Mutating a nanobody against ribosomal protein eS24

The surface covered by the nanobody lay mostly on the β-strands of small ribosomal subunit protein eS24 from Caldisphaera. It combined a hydrophobic patch of leucine, isoleucine and tyrosine side chains with charged and polar residues around it. All structures and binding outcomes described here came from computational prediction, not from measurement.

Target sequence: MSKKINIDNDVYLEVLDEKENKLLERLEVYGIVHHELKSTPSRITLRKILSQAYSKDISQIFVKSIKTSYGQGISNVHIHIYNTPEFAKKYELKYIVDRNGGYTLEG

Starting nanobody, the first baseline: EVQLVESGGGQVETGGSLRLSCQASGSISDIRFIAWFRQRPGKEREFVATIKWKGDSTTYGSSVKGRFTISRDNAKSTVYLQMNSLKPEDTAVYYCYAGLEDDFSWGQGTQVTVSS

Predicted structure:
């Protein structure tokens, strides 16, 4: 059962697989961002949208990878959604946090 | 690395049926899901159907729901797209797509042509 999450006009995330990672206390989310004729959405944009869609604080959500098909408006995504902000601080790797602009967003 | 080979494309009349195959090889344990996309003349690639690599969960694009069925044969590492009640607007190159943990792979595509 897929979940379609709107990001912008004609830009949306289609969630195609979710896996509970009990060892790291997070949900692993896999899917495709459809962004025909538009640039790949930023990690920060995805975190904001996913915060609303999953009812989780932004500090619990990190884009592990987003990889765009060359010349196509189709990107593969892997997202970490932690059960609590405390588990994100405990388990998320520094380089992933840095790529995502830190635990919290200003502005 | 994962390689995908599509087959089963061809020409068929309106109302007809075709079955596409996508055989996966290589590091197939890395696959999270397999999807079919299609590219109609003058259009961008669009989502058609997907199936999880483990489990039976499937999802369909609205234009094909009820007419197309995606399935998997685990023994052959093959995903099928059964296309029934074909219409001229289904004419496209159909691409197999593998979503991996942190990467993806595309097949080369197979042409489907539905004539009036």
């Amino acid at each position: 059962m897929s979940k379609k999450i709107n990001i912008d006009n004609d830009v949306y995330l289609e969630v195609l697989d979710e896996k509970e990672n009990k060892l790291l206390e997070r949900l692993e989310v896999y899917g495709i961002v459809h962004h025909e004729l538009k640039s790949t959405p930023s990690r920060i944009t995805l975190r904001k949208i996913l915060s609303q869609a999953y009812s989780k604080d932004i500090s619990q959500i990190f884009v592990k990878s987003i990889k765009t098909s060359y010349g196509q408006g189709i990107s593969n995504v892997h997202i970490h959604i932690y059960n609590t902000p405390e588990f994100a601080k405990k388990y998320e790797l520094k380089y992933i946090v840095d790529r995502n602009g830190g635990y919290t967003l200003e502005g | 690395e994962v390689q995908l080979v599509e087959s089963g494309g061809g020409q068929v009349e309106t109302g007809g049926s075709l079955r596409l195959s996508c055989q996966a090889s290589g590091s197939i344990s890395d696959i999270r899901f397999i999807a079919w996309f299609r590219q109609r003349p003058g259009k961008e690639r669009e989502f058609v159907a997907t199936i999880k690599w483990k489990g039976d969960s499937t999802t369909y694009g609205s234009s094909v729901k009820g007419r197309f069925t995606i399935s998997r044969d685990n023994a052959k590492s093959t995903v099928y797209l059964q296309m029934n009640s074909l219409k001229p607007e289904d004419t496209a190159v159909y691409y197999c797509y593998a979503g991996l943990e942190d990467d993806f792979s595309w097949g080369q595509g197979t042409q489907v042509t539905v004539s009036s």

Residues are numbered sequentially along each chain, not by an antibody convention. In the starting model, the nanobody's CDR1 and CDR2 reached target L16 and D17, CDR3 ran from target Y30 to the K64–S69 stretch, and framework residues covered target I32, H34 and I74.

The mutant R32L+F33W+K52W+S57Q was predicted to weaken binding greatly. It gave no reliable bound structure. Nanobody R32 and K52 had both formed salt bridges with target D17, F33 had rested on target L16, G31 and I32, and S57 had hydrogen-bonded to the target's M1 backbone. Losing both charges while adding two bulky rings may have been too much, but no one mutation could be blamed.

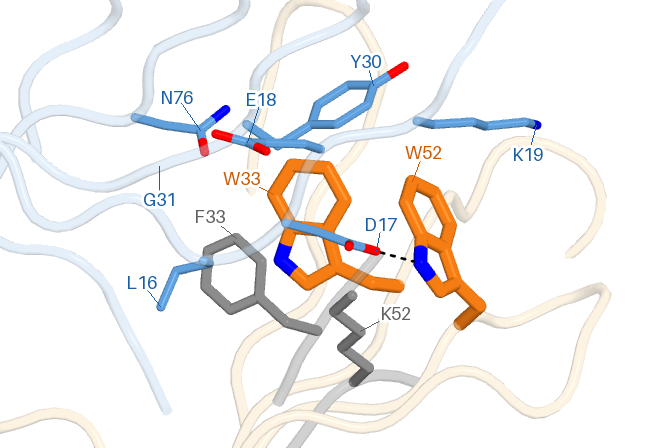
F33W and K52W near target L16, D17, Y30 and G31, with old side chains gray, new ones orange and target residues blue. Dashes in these pictures mark polar contacts in a single prediction; the description keeps to bonds found in a majority of the models.

R32Y alone, in CDR1, weakened predicted binding. The tyrosine still lay against target Y30 and added a hydrogen bond to it, but the salt bridge with target D17 was gone. That charge pair was apparently worth more, even though the arginine sat near the target's positive K19.

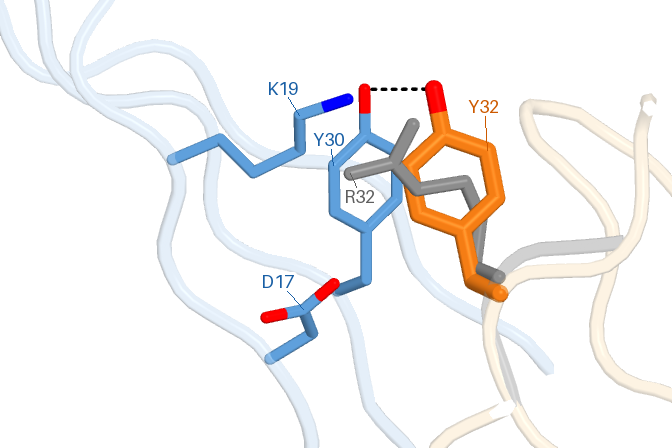
R32Y beside target D17, K19 and Y30.

With G99R in CDR3, predicted binding was essentially unchanged. The glycine had only grazed target N76, whereas arginine reached target Y30 and hydrogen-bonded to the backbone of G31 and V77. Nanobody F33 and F37 lost their contacts with target I32 and H34, respectively, which may have offset the gains. Glycine was retained.

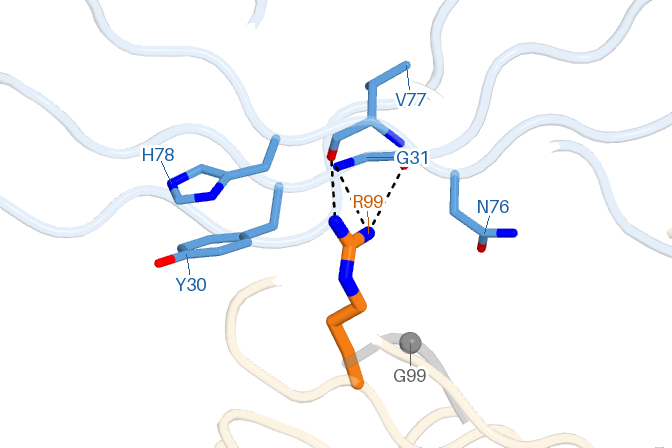
G99R among target Y30, G31, N76, V77 and H78.

T59H+F104Y was predicted to strengthen binding and became the baseline. In CDR2, histidine stayed against target S2 and exchanged a hydrogen bond to its backbone for bonds to the S2 and E14 side chains. In CDR3, tyrosine kept the phenylalanine's packing on target K67, T68, S69 and N76 and added a hydrogen bond to the T68 backbone. Either mutation could have supplied the gain, which came despite a lost salt bridge between nanobody D103 and target K67.

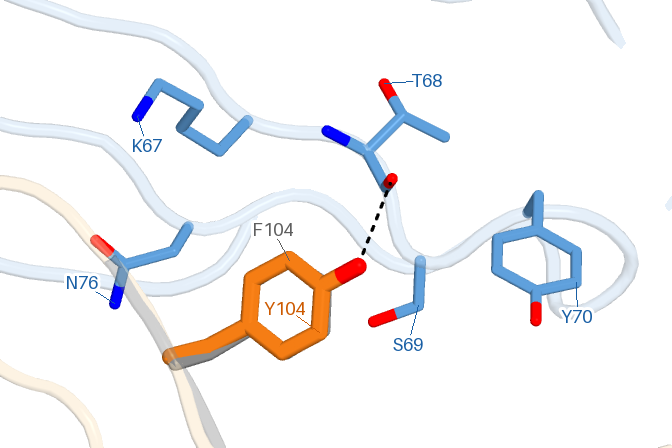
F104Y against target K67, T68, S69 and N76.

T50S in CDR2 strengthened predicted binding further and was carried forward. Threonine had made only marginal contact with target L16 in the baseline. Serine packed against it, and nanobody F47 and H59 now did too. Removing a methyl group probably let these residues close around the leucine.

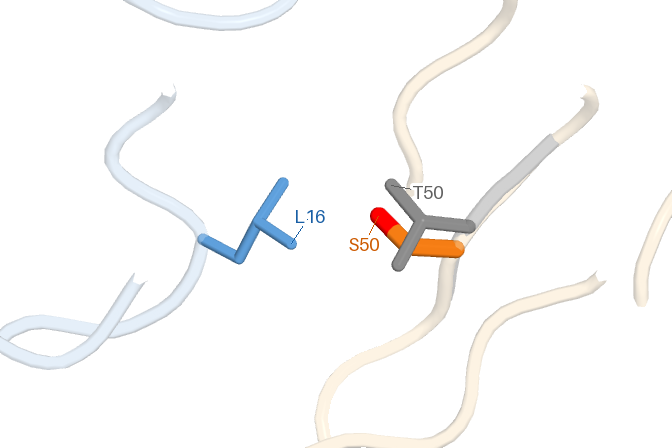
T50S next to target L16.

For E101G in CDR3, the prediction showed no appreciable change, and the baseline stood. Glutamate had packed against and hydrogen-bonded to target Y30 and H78, though it lay near the like charge of target E28. With glycine, the nanobody backbone at 101 and 103 bonded to target N76, and D103 regained its salt bridge with target K67. One set of contacts seemed to substitute for the other.

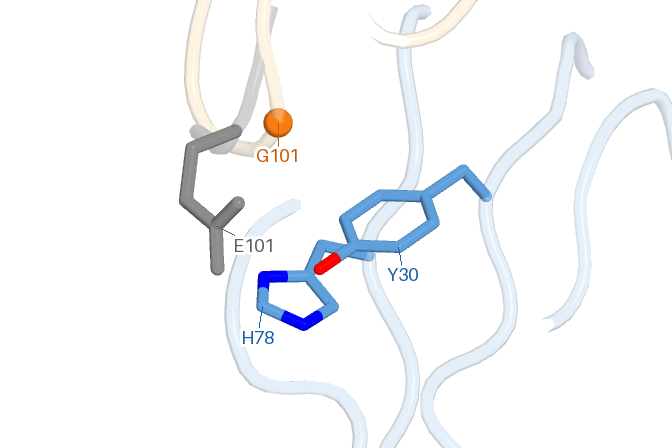
E101G near target Y30 and H78.

E101Y+Y104S was predicted to weaken binding sharply. Nanobody Y101 still touched target Y30 but no longer hydrogen-bonded to it. S104 reached only target N76, leaving K67, T68 and S69 without the ring that had covered them. Since position 101 had tolerated losing its side chain, the small serine was the likelier cause, although an ill-fitting tyrosine could not be excluded.

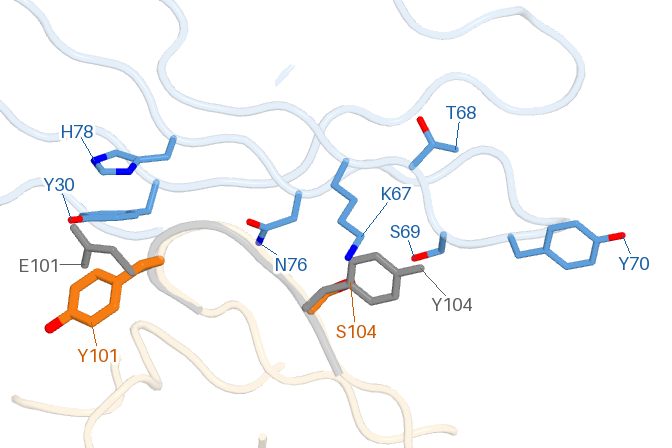
E101Y and Y104S with target Y30, H78, K67, T68, S69 and N76.

K52R+E101G left predicted binding about level and was not adopted. Arginine in CDR2 preserved the lysine's packing and salt bridge with target D17, suggesting that either positive side chain could serve. Glycine again traded contacts with target Y30 and H78 for a backbone bond to N76.

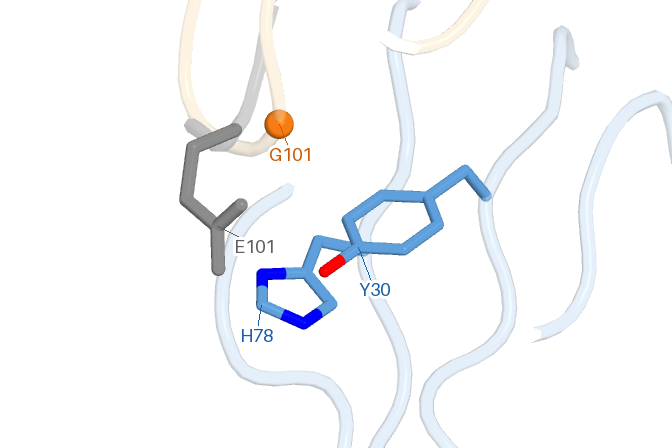
E101G, from the double mutant, beside target Y30 and H78.

Predicted binding fell steeply with R32P+E101D+D102E+Y104L. No dependable complex emerged, so only the former contacts offered clues. Proline could not supply the salt bridge to target D17, and leucine replaced the ring over target K67–S69. The acid swaps kept their charge but changed their reach, which may have mattered for nanobody D102, the partner of target K64, S65 and H78.

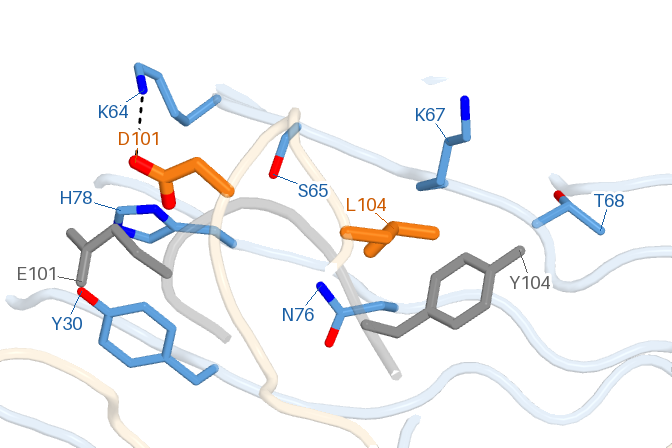
E101D and Y104L near target Y30, K67, T68, N76 and H78.

The mutant R32Y+Y97W+L100S+D103S was also predicted to bind far more weakly. Its placement on the target was uncertain. It included the unfavorable R32Y and enlarged nanobody Y97, which had packed on target I32, while L100 and D103 had made only glancing contacts. The share of each mutation remained unknown.

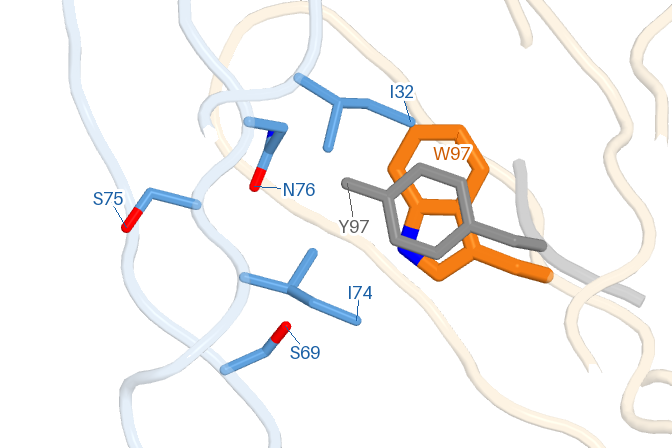
Y97W near target I32, S69, I74 and N76.

S50V+H59V caused a large predicted weakening. Nanobody V50 still touched target L16, but V59 kept only S2 of the histidine's contacts with target M1, S2 and L16, and nanobody F47 also left the leucine. Valine is branched like threonine, so at position 50 it may have undone the close fit that serine allowed.

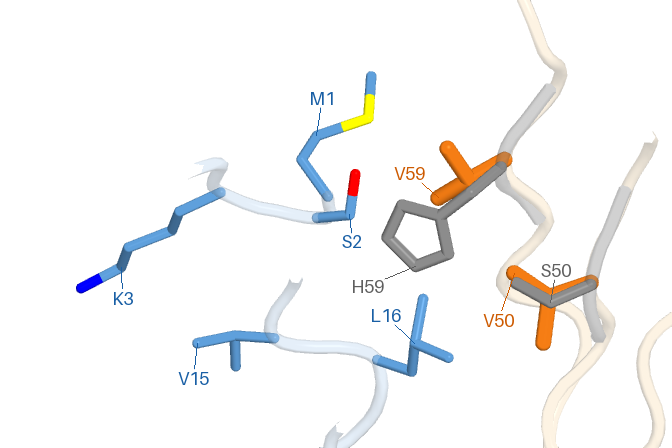
H59V and S50V around target M1, S2 and L16.

K52R+S57G+H59T+E101G was predicted to strengthen binding, and all four mutations entered the baseline. Nanobody R52 held target D17, the restored T59 packed on target S2 and L16, and G101 bonded through its backbone to target N76. Position 57 had no lasting contact before or after. Because K52R+E101G had been neutral, the gain probably involved S57G or H59T, but the contacts did not explain it.

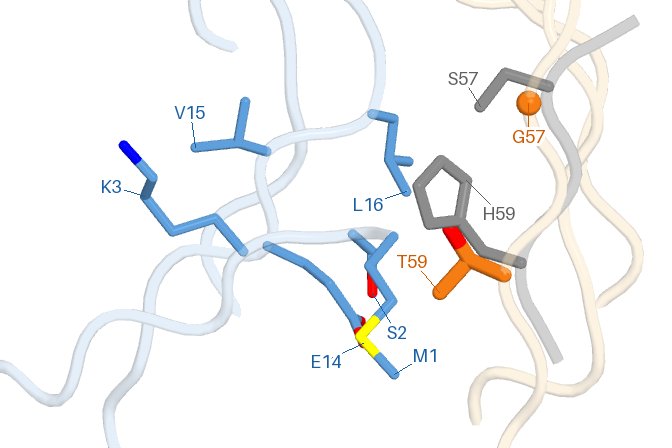
H59T and S57G near target M1, S2, E14 and L16.

The double reversion G101E+Y104F made little difference to predicted binding and was set aside. Glutamate recovered target Y30 and H78 at the cost of the backbone bonds to N76. Phenylalanine covered the same four target residues as tyrosine, whose bond to target T68 was already absent from this baseline. The hydroxyl therefore appeared dispensable here.

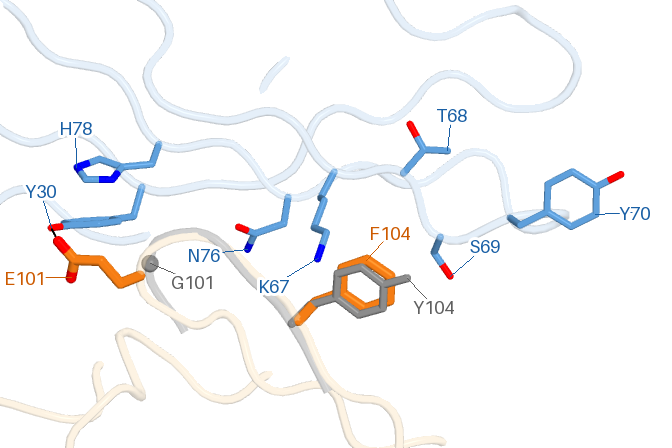
Y104F and G101E with target Y30, H78, K67, T68, S69 and N76.

F33M, a single mutation in CDR1, was predicted to weaken binding severely. Phenylalanine had spanned target L16, Y30, G31 and I32, whereas methionine touched only L16. Nanobody S50 and T59 also lost their packing on that leucine. A broad, rigid ring could presumably fill the space over the target's glycine and support its neighbors as a flexible chain could not.

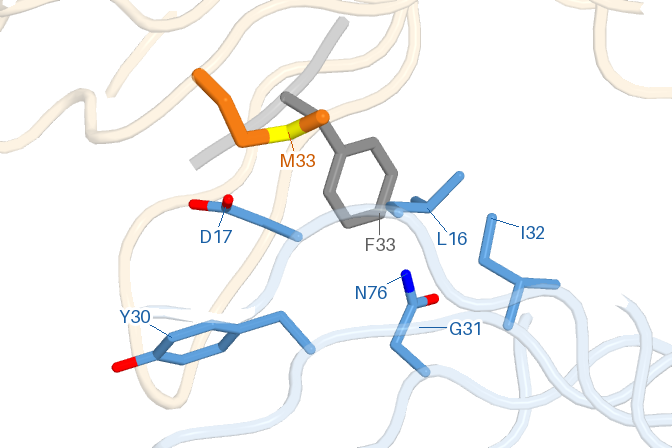
F33M over target L16, Y30, G31 and I32.

Y104R neither strengthened nor weakened predicted binding noticeably, so tyrosine stayed. Arginine packed on target K67 and N76 and hydrogen-bonded to S69, despite sharing the lysine's charge. Its long chain and flat guanidinium group seemed able to stand in for a ring.

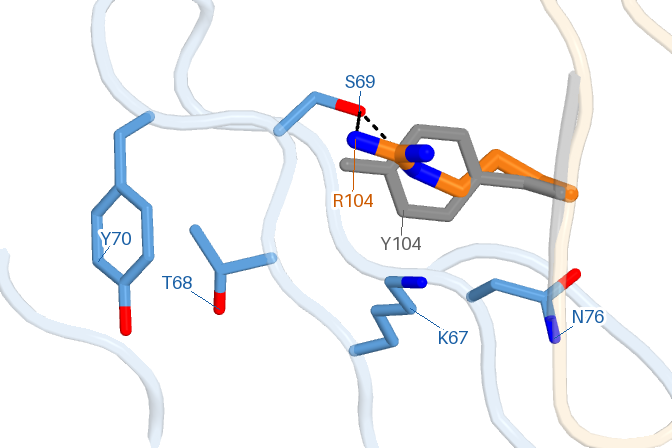
Y104R beside target K67, S69 and N76.

Binding was predicted to weaken with I34V+S50T. Nanobody position 34, in CDR1, had no stable target contact in either form. T50 still touched target L16, but nanobody F47 and T59 no longer did, much the reverse of what T50S had achieved. This again pointed to crowding at position 50, although an indirect effect of I34V was possible.

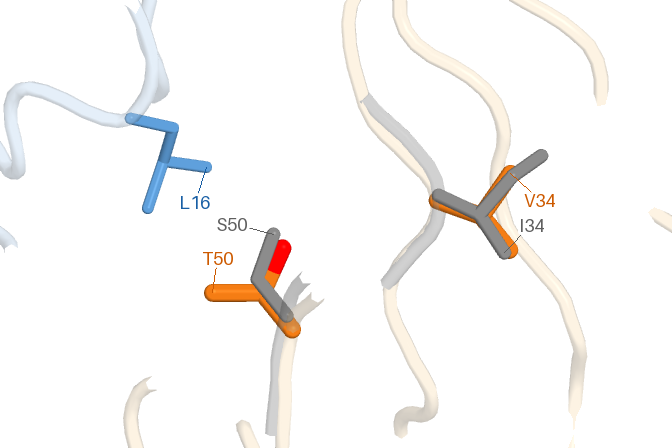
S50T and I34V near target L16.

T59V had no clear effect on predicted binding and was not kept. Valine, close to threonine in shape, made the same contacts with target S2 and L16. Its tolerance here suggested that S50V had been the more damaging half of S50V+H59V, though the baselines differed.

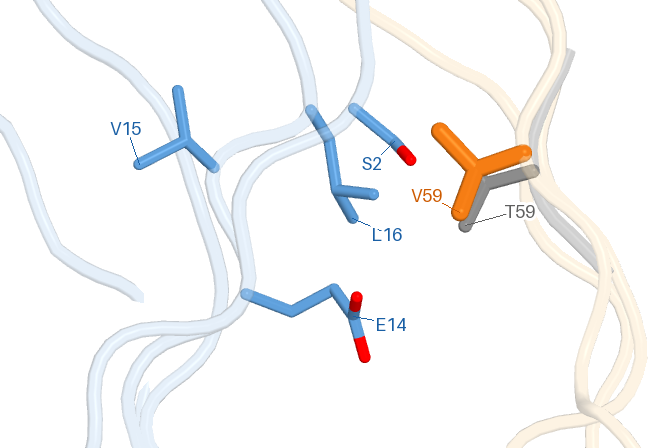
T59V against target S2 and L16.

F33I+D102L+D103S+Y104R was predicted to weaken binding drastically. No trustworthy binding mode was found. The mutant lacked the ring at nanobody position 33 and both aspartates that had paired with target K64 and K67. Y104R had been tolerated alone, but here it faced those lysines without its acidic neighbors. These effects could not be separated.

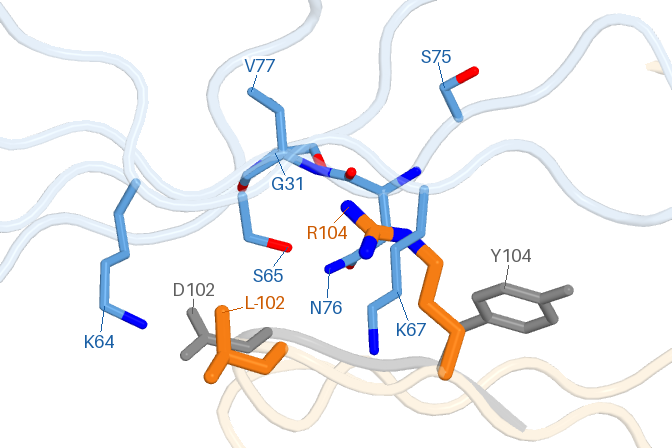
D102L and Y104R near target K64, S65, K67 and N76, with the mutant laid onto the earlier design's pose.

The best design overall was the baseline established by K52R+S57G+H59T+E101G. It differed from the start by T50S+K52R+S57G+E101G+F104Y and was predicted to bind far more strongly, with a confidently modelled interface.

Final nanobody: EVQLVESGGGQVETGGSLRLSCQASGSISDIRFIAWFRQRPGKEREFVASIRWKGDGTTYGSSVKGRFTISRDNAKSTVYLQMNSLKPEDTAVYYCYAGLGDDYSWGQGTQVTVSS

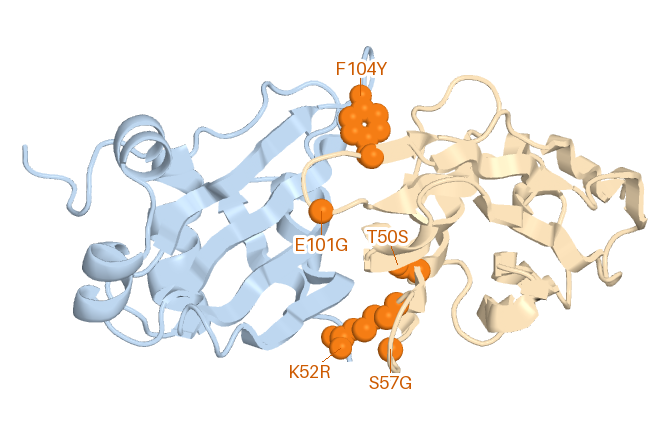
The whole final complex, with the target pale blue, the nanobody pale orange and side chains that differ from the start as orange spheres.

Against this target, the predictions favored a close fit around the hydrophobic patch, flanked by complementary charges. Phenylalanine at nanobody position 33 covered target L16 and Y30–I32, and a small serine at 50 let F47 and a threonine or valine at 59 share L16. Target D17 was well served by arginine at 32 and lysine or arginine at 52. Position 104 accepted a large side chain, whether tyrosine, phenylalanine or arginine, and 101 accepted glutamate or glycine. Nanobody D102 and D103 paired with target K64 and K67, and F37, Y97 and W106 covered target I32 and I74, although none of these was tested alone. The predictions argued against losing the ring at 33 or the charge at 32 and, less directly, against a branched residue at 50 or a small one at 104.